# Designing a minibinder against a VOC domain-containing protein

The target is a VOC domain-containing protein from Pseudomonadota.

Target sequence: MIDHLEISVSNLSAASAFYSAALAPLGYRHVVAREALCGFGTSEIAPEFWVRTGGPSQPLPHVAFNCASRELVRRCYAAAVTTGAGSLVEPTLMTRVHANYFAAQVRDPDGHNIEFACHAAESL

Starting binder: SVIEDLLEELRSLLKSFFNFSDADADEAVDVAKEVLESGEKREVNVGGLRVVIEPTDDDDFDFDDDDSISITIKVYREDGDDNGVRIRMRAKKD

In silico complex, binder last:
């Protein structure tokens, strides 16, 4: 039911490059580009995730993106690291959360914690 | 109901995005319920954060969504910097 999530970033160009790469395996595209705002979405009509210039979000949020498979978690993580993102958690099973929780965490250019998580039991 | 489902999703989001305790998440959800019932903006300090919850009434000019319920949640540090996280949640009336 989240229709719109917006975070604040210090460098719109750097954030746009990071999210364009990291979210591409999930089908997100850079749908809207404005002077102070970029929108990403899985449809061309309604962007779901936005980055706005102004400085790092305070507090630094923990934003999680749902992945349909464990392979997608790995692909998003790899793409994020390739942009130079800091790794917080390499792709791994986190049974403390629940039996099938497979996730990875990275830092975006402002240090926001970005997680890619899969809840599905099978990941072939 | 769609309102109860929206509030449950908000509770989960606050715990995951901002590491709220169950008690802090419940307090913020109670405020969100009050906003949905009254249509009036509320601000609360919860979990060491400033949480502003308001009805999404100006977004109607963007498109035809009269058949939905929405609220906007803004989360900031208490120290007054407004570079925070903004969340719009929407539930369609079925």
């Amino acid at each position: 039911m989240i229709d719109h999530l917006e975070i604040s970033v210090s460098n719109l160009s750097a954030a746009s490059a990071f999210y364009s790469a990291a979210l591409a395996p999930l089908g997100y595209r850079h749908v809207v580009a404005r002077e102070a705002l970029c929108g990403f979405g899985t449809s061309e009509i309604a962007p779901e995730f936005w980055v706005r210039t102004g400085g790092p979000s305070q507090p630094l949020p923990h934003v999680a993106f749902n992945c349909a498979s464990r392979e997608l978690v790995r692909r998003c993580y790899a793409a994020a690291v390739t942009t130079g993102a800091g790794s917080l958690v390499e792709p791994t099973l986190m049974t403390r959360v629940h039996a099938n929780y497979f996730a990875a965490q990275v830092r975006d250019p402002d240090g926001h914690n970005i997680e890619f998580a899969c809840h599905a039991a099978e990941s072939l | 109901s769609v309102i109860e489902d929206l509030l449950e999703e908000l509770r989960s989001l606050l715990k995951s995005f901002f590491n709220f305790s169950d008690a802090d998440a419940d307090e913020a959800v109670d405020v969100a319920k009050e906003v949905l019932e009254s249509g009036e903006k509320r601000e609360v300090n919860v979990g060491g954060l400033r949480v502003v919850i308001e009805p999404t009434d100006d977004d109607d000019f963007d498109f035809d969504d009269d058949d939905s319920i929405s609220i906007t949640i803004k989360v900031y540090r208490e120290d007054g910097d407004d570079n925070g996280v903004r969340i719009r949640m929407r539930a369609k009336k079925d």

All structures here are predicted, and every outcome comes from comparing computed interfaces, not from measurement.

## The binder's fourth strand and nearby loops

The first design makes the changes A32G+G84A. The binder's Ala32, in helix 2, has no stable target contact, while its loop residue Gly84 grazes several target residues, including Ser57 and Gln58. In summary, this is a predicted improvement, and it becomes the parent sequence, the base for further changes. Gly32 makes no lasting contact and Ala84 only brushes target Glu6, but binder Phe18, Phe61 and Asn83 now reach target Pro61, Trp50 and Ser57, respectively. The binder may settle differently, though neither change can be credited alone.

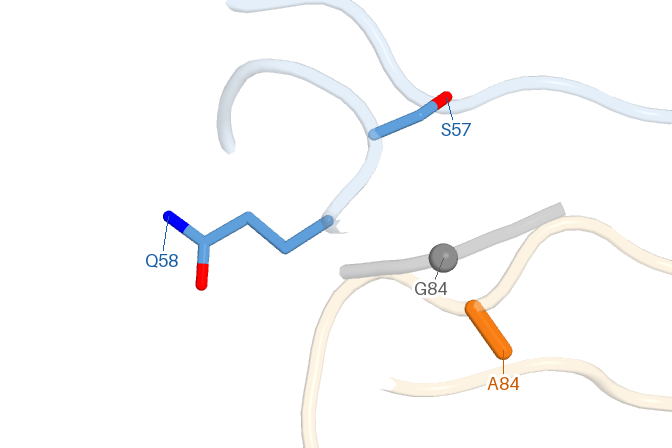
G84A near target Ser57 and Gln58, with the old side chain gray, the new one orange and target residues blue. Here and below, any dashes link polar atoms that lie close in one sampled model; the text goes by what most predictions agree on, which may be fewer bonds.

S16E+V85D alters Ser16 in helix 1, which skims target His62, and Val85 in strand 4, which rests on target Pro61. At a quick pass, the pair seems to hurt predicted binding badly. The binder can no longer be placed reliably, perhaps because a carboxylate is costly to bury against a proline ring.

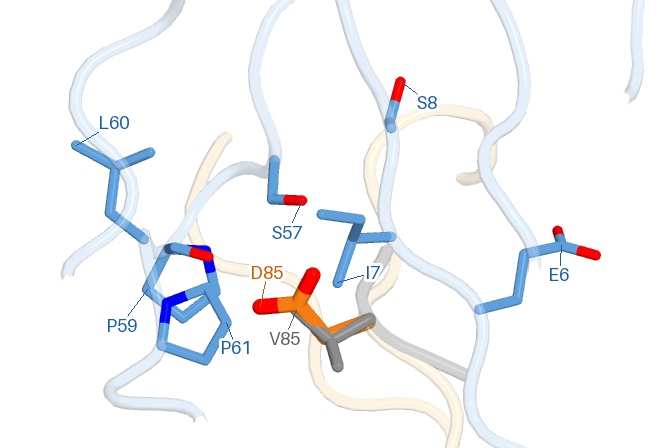
V85D, overlaid on the parent's pose, near target Glu6, Pro59 and Pro61.

D62P+R86N+R90I replaces Asp62, a loop residue without a steady partner, and two strand 4 arginines: Arg86 forms a salt bridge with target Glu6, and Arg90 with target Asp3. Following these changes, the binder is expected to bind less tightly. The backbone hydrogen bonds survive, but both salt bridges go, as does binder Phe61's contact with target Trp50. Removing two positive charges beside an acidic strand is a plausible cause.

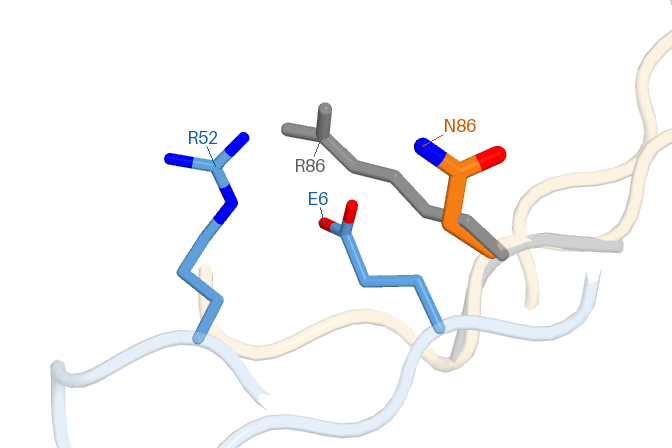
R86N beside target Glu6 and Arg52.

## Around the target's Pro59 and Pro61

In F17Y+V75L, the original Phe17 of helix 1 touches target Leu5 and shares a backbone hydrogen bond with target His62, while Val75 of strand 3 lies against target Pro59. The computed verdict is a setback. Tyr17 meets the target's His62 and Val63 and bonds to its Ala64 backbone, but leaves Leu5; Leu75 only grazes target Gln58 and Pro59. The added hydrogen bond may not repay the lost nonpolar contacts.

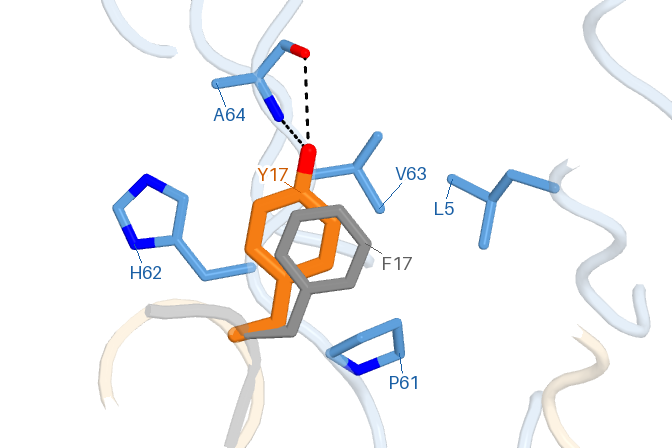
F17Y among target Leu5, His62, Val63 and Ala64.

F18V+D62Y changes Phe18 in helix 1, which covers target Pro59 and Pro61, along with the binder's unengaged Asp62. On a first look, modelled binding suffers greatly. No dependable arrangement emerges. Valine is probably too short to span both prolines, although the new tyrosine could also contribute.

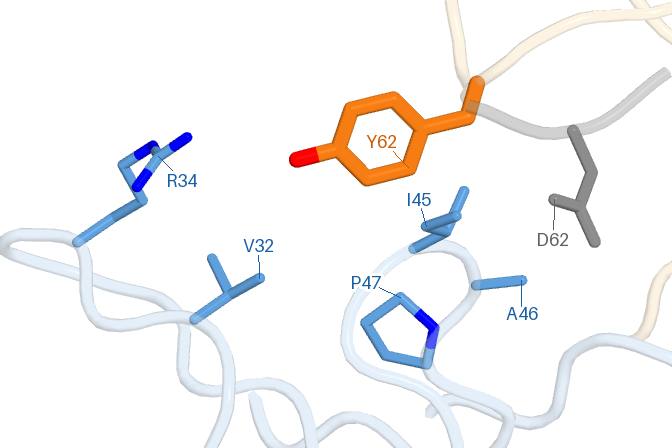
D62Y, overlaid on the parent's pose, near target Val32, Arg34, Ile45 and Pro47.

L6R+F61T+V75N involves binder Leu6, in helix 1 against target Met1; Phe61, against target Pro47 and Trp50; and Val75, against target Pro59. With these changes, the binder is predicted to hold about as tightly as the parent sequence, which is retained. Arg6 still touches Met1, Thr61 loses its partners, and Asn75 keeps Pro59 while taking over the backbone bond to target Gln58 from binder Arg77. Gains and losses may cancel.

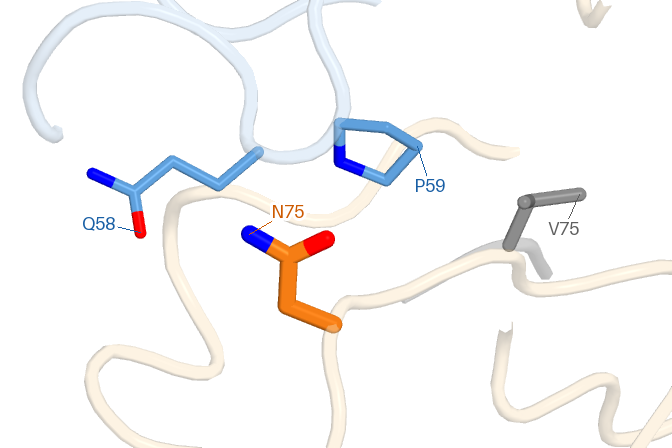
V75N beside target Gln58 and Pro59, with the parent overlaid on the new pose.

## The binder's Asn83 loop and the target's first strand

N83L+R86S replaces the binder's Asn83, which hydrogen-bonds to target Ser8 and the backbones of target Gly54 and Gln58, and Arg86, the partner of target Glu6. Overall, this is a large predicted setback. The complex becomes uncertain, plausibly because leucine cannot form side-chain hydrogen bonds and serine cannot form a salt bridge.

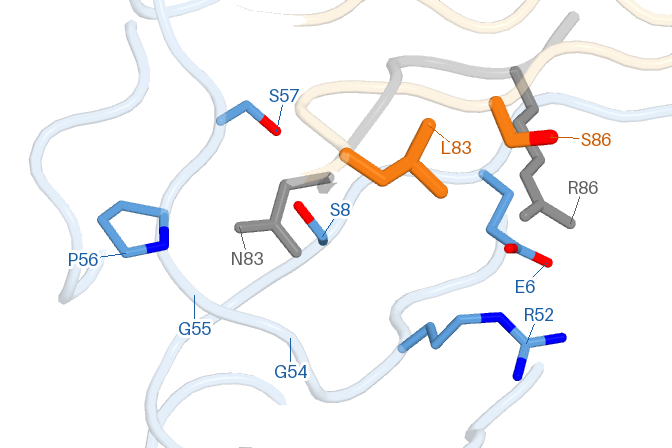
N83L+R86S near target Glu6, Ser8, Arg52 and Gly54.

F61Y+D62G+N83L combines the same Asn83 change with changes to binder Phe61, which touches target Pro47 and Trp50, and its unengaged neighbor Asp62. A quick reading suggests severe harm to predicted binding. Again the binder finds no convincing position. The shared N83L is the natural suspect, though it is never tested alone.

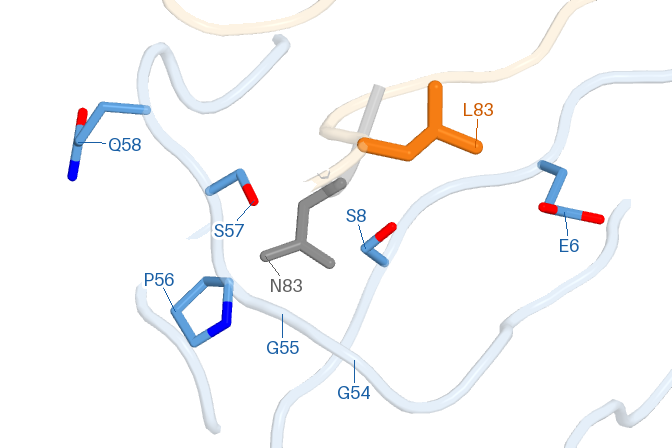
N83L near target Ser8, Gly54, Ser57 and Gln58.

M89S+R90Y lies late in strand 4, where Met89 lightly touches the target's first three residues and Arg90 pairs with target Asp3 and the Met1 backbone. After these changes, the binder is expected to bind far less tightly. Both new residues hydrogen-bond to that backbone, and Tyr90 lies along target Met1, Ile2 and Asp3. The lost salt bridge may matter, but the contacts hardly explain so large a drop.

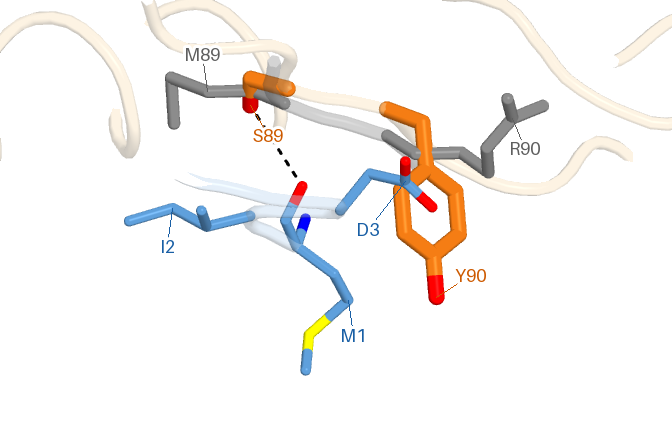
M89S+R90Y beside target Met1, Ile2 and Asp3.

## Between the target's Leu5 and Gln58

F17M+R77K changes binder Phe17, which contacts target Leu5 and His62, and Arg77 in strand 3, which pairs with the backbone of target Gln58. The result is a computed improvement, and both changes enter the parent sequence. Met17 keeps its predecessor's contacts and adds target Pro61, while Lys77 adds a hydrogen bond to Gln58; binder Phe61 leaves target Trp50. Flexible methionine may fit this nonpolar patch better than a ring, but either change could be responsible.

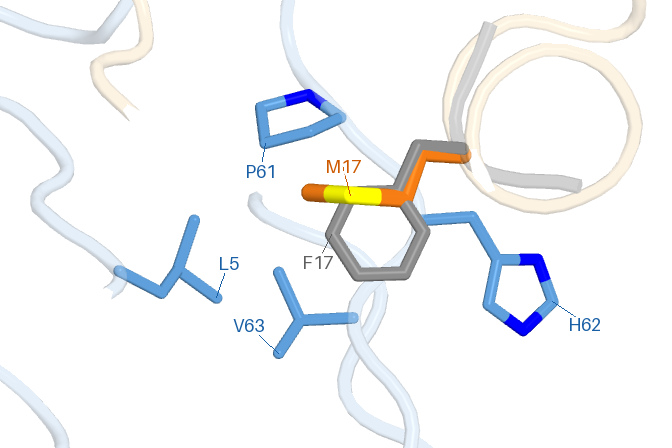
F17M among target Leu5, Pro61, His62 and Val63.

Y76L+V85L replaces Tyr76 in strand 3, which skims target Gln58 and Pro59, and Val85, which sits on target Pro61. At a glance, predicted binding seems much weaker. Leu76 remains peripheral and Leu85 adds target Leu5. Binder Glu9 gains a bond to the backbone of target Ile2, but binder Asn83 loses target Ser8. Extra bulk at position 85 may displace that loop, or losing the tyrosine may unsettle the binder's sheet.

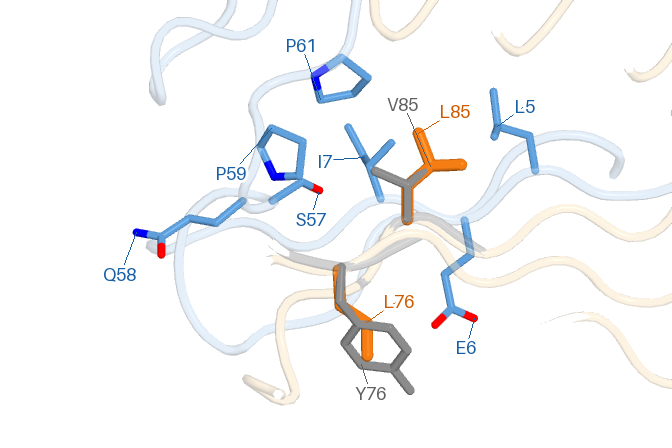
Y76L+V85L near target Leu5, Gln58, Pro59 and Pro61.

D58P+K77L+R86K alters binder Asp58, a loop residue with no stable contact; Lys77, bonded to target Gln58; and Arg86, paired with target Glu6 but close to the positive target Arg52. Following these changes, the binder is predicted to bind more tightly, and all three are carried forward. Leu77 keeps the backbone bond and adds target Pro59. Lys86 still touches Glu6, with neither the salt bridge nor the close approach to Arg52, and Pro58 stays unengaged. Better nonpolar contact, less repulsion or a stiffer loop could each help.

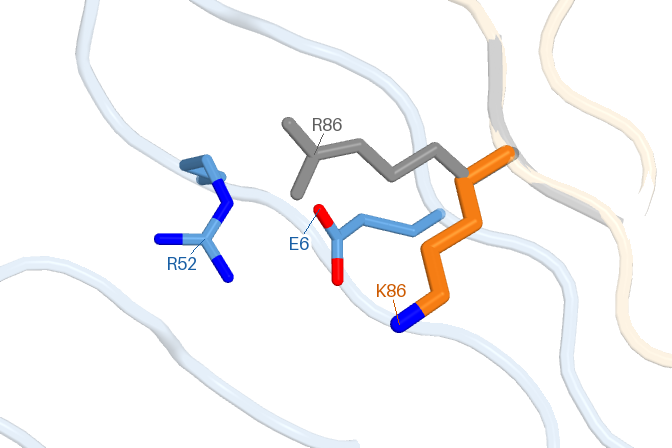
R86K beside target Glu6 and Arg52.

## The strand pairing and the binder's first helix

K86E+R88V+M89P falls within strand 4. Lys86 pairs with target Glu6, Arg88 bonds to the backbones of target Asp3 and His4 and forms a salt bridge with Asp3, and Met89 brushes the target's N-terminus. In sum, the prediction is a major setback. No reliable complex is found. Glutamate probably repels Glu6, valine cannot pair with Asp3's charge, and proline tends to break strands.

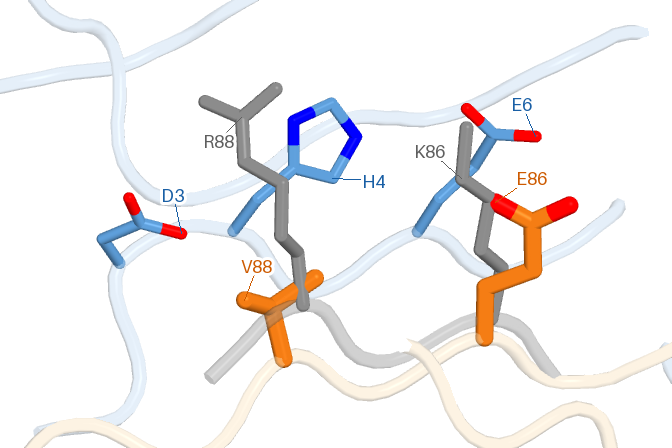
K86E+R88V, overlaid on the parent's pose, beside target Asp3, His4 and Glu6.

M17E+F18M replaces binder Met17, against target Leu5 and Pro61, and Phe18, against target Pro59 and Pro61. On brief inspection, the pair seems very damaging to modelled binding. The binder's placement is unresolved, likely because a charge enters a nonpolar patch just as the neighboring ring is removed.

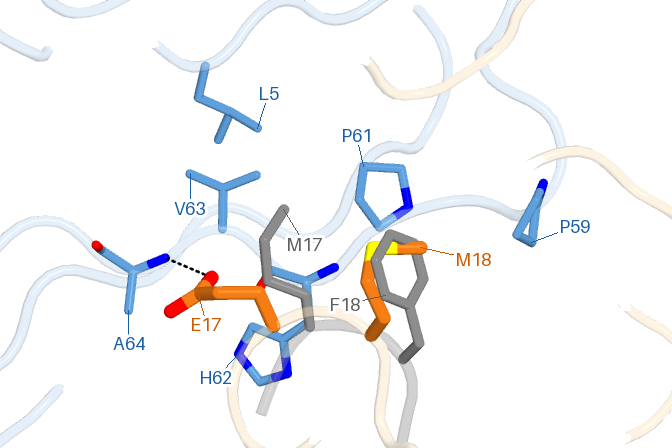
M17E+F18M near target Leu5, Pro59, Pro61 and His62.

V2A+K86R changes Val2 in helix 1, which has no steady target contact, and Lys86, which lies against target Glu6. Afterward, the binder is expected to bind about as tightly as the parent sequence, and neither change is kept. Ala2 remains unengaged, while Arg86 regains both the salt bridge and its proximity to target Arg52. Attraction and repulsion may balance, which suggests that R86K contributes little to the earlier gain.

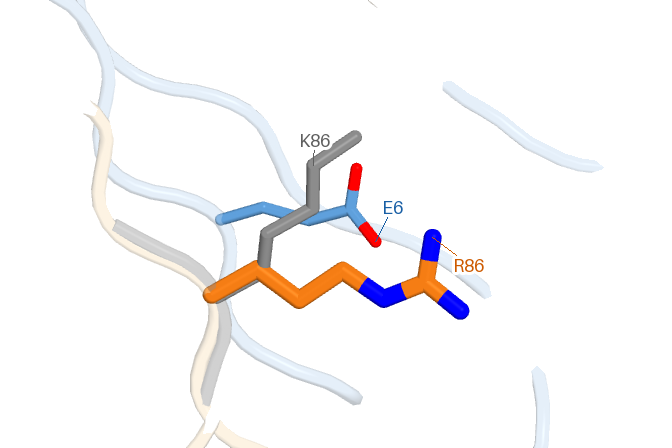
K86R beside target Glu6.

I87T+R88G replaces Ile87 in strand 4, which touches target Ile2, and Arg88, the partner of target Asp3 and His4. The summary here is a large computed setback. No trustworthy binding geometry remains. Threonine offers less nonpolar surface, while glycine removes the charge and may loosen the strand.

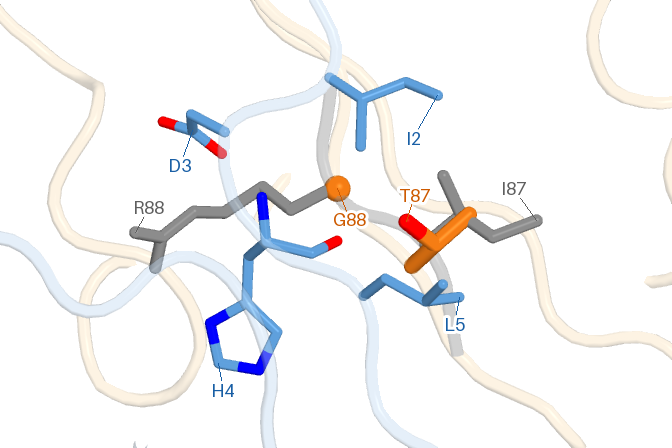
I87T+R88G, overlaid on the parent's pose, along target Ile2, Asp3, His4 and Leu5.

## The whole interface

The best design carries F17M+A32G+D58P+R77L+G84A+R86K. Its interface is confidently modelled, and its predicted binding is far better than that of the starting binder.

Final sequence: SVIEDLLEELRSLLKSMFNFSDADADEAVDVGKEVLESGEKREVNVGGLRVVIEPTDPDDFDFDDDDSISITIKVYLEDGDDNAVKIRMRAKKD

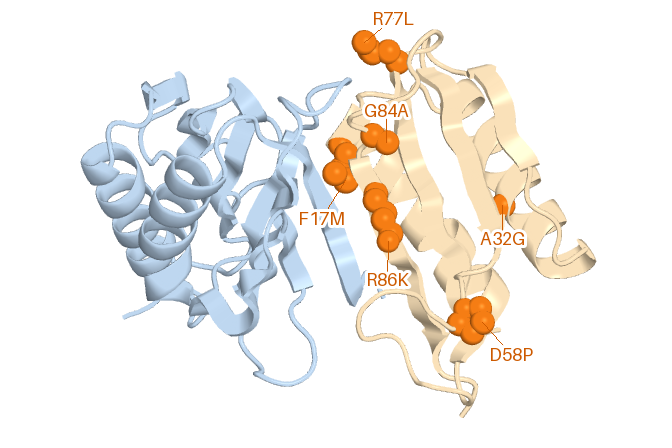
The final complex, with the target pale blue, the binder pale orange and side chains that differ from the start as orange spheres.

The predictions favor a binder whose fourth strand pairs with the target's N-terminal segment through the backbones of positions 86, 88 and 90. Arginine suits 88 and 90, near target Asp3, either lysine or arginine suits 86, and isoleucine at 87 covers target Ile2. In the preceding loop, they favor asparagine at 83, bonded to target Ser8 and Gly54.

Around the target's Leu5, Pro59 and Pro61, they favor nonpolar binder side chains of fitting size: Met17, Phe18, Leu77 and Val85. Binder positions 6, 61 and 75 appear more tolerant. Because changes are always tested in groups, the warnings are inferences: avoid acidic residues at 17, 85 or 86, loss of the ring at 18, leucine at 83, and proline or glycine in the pairing strand.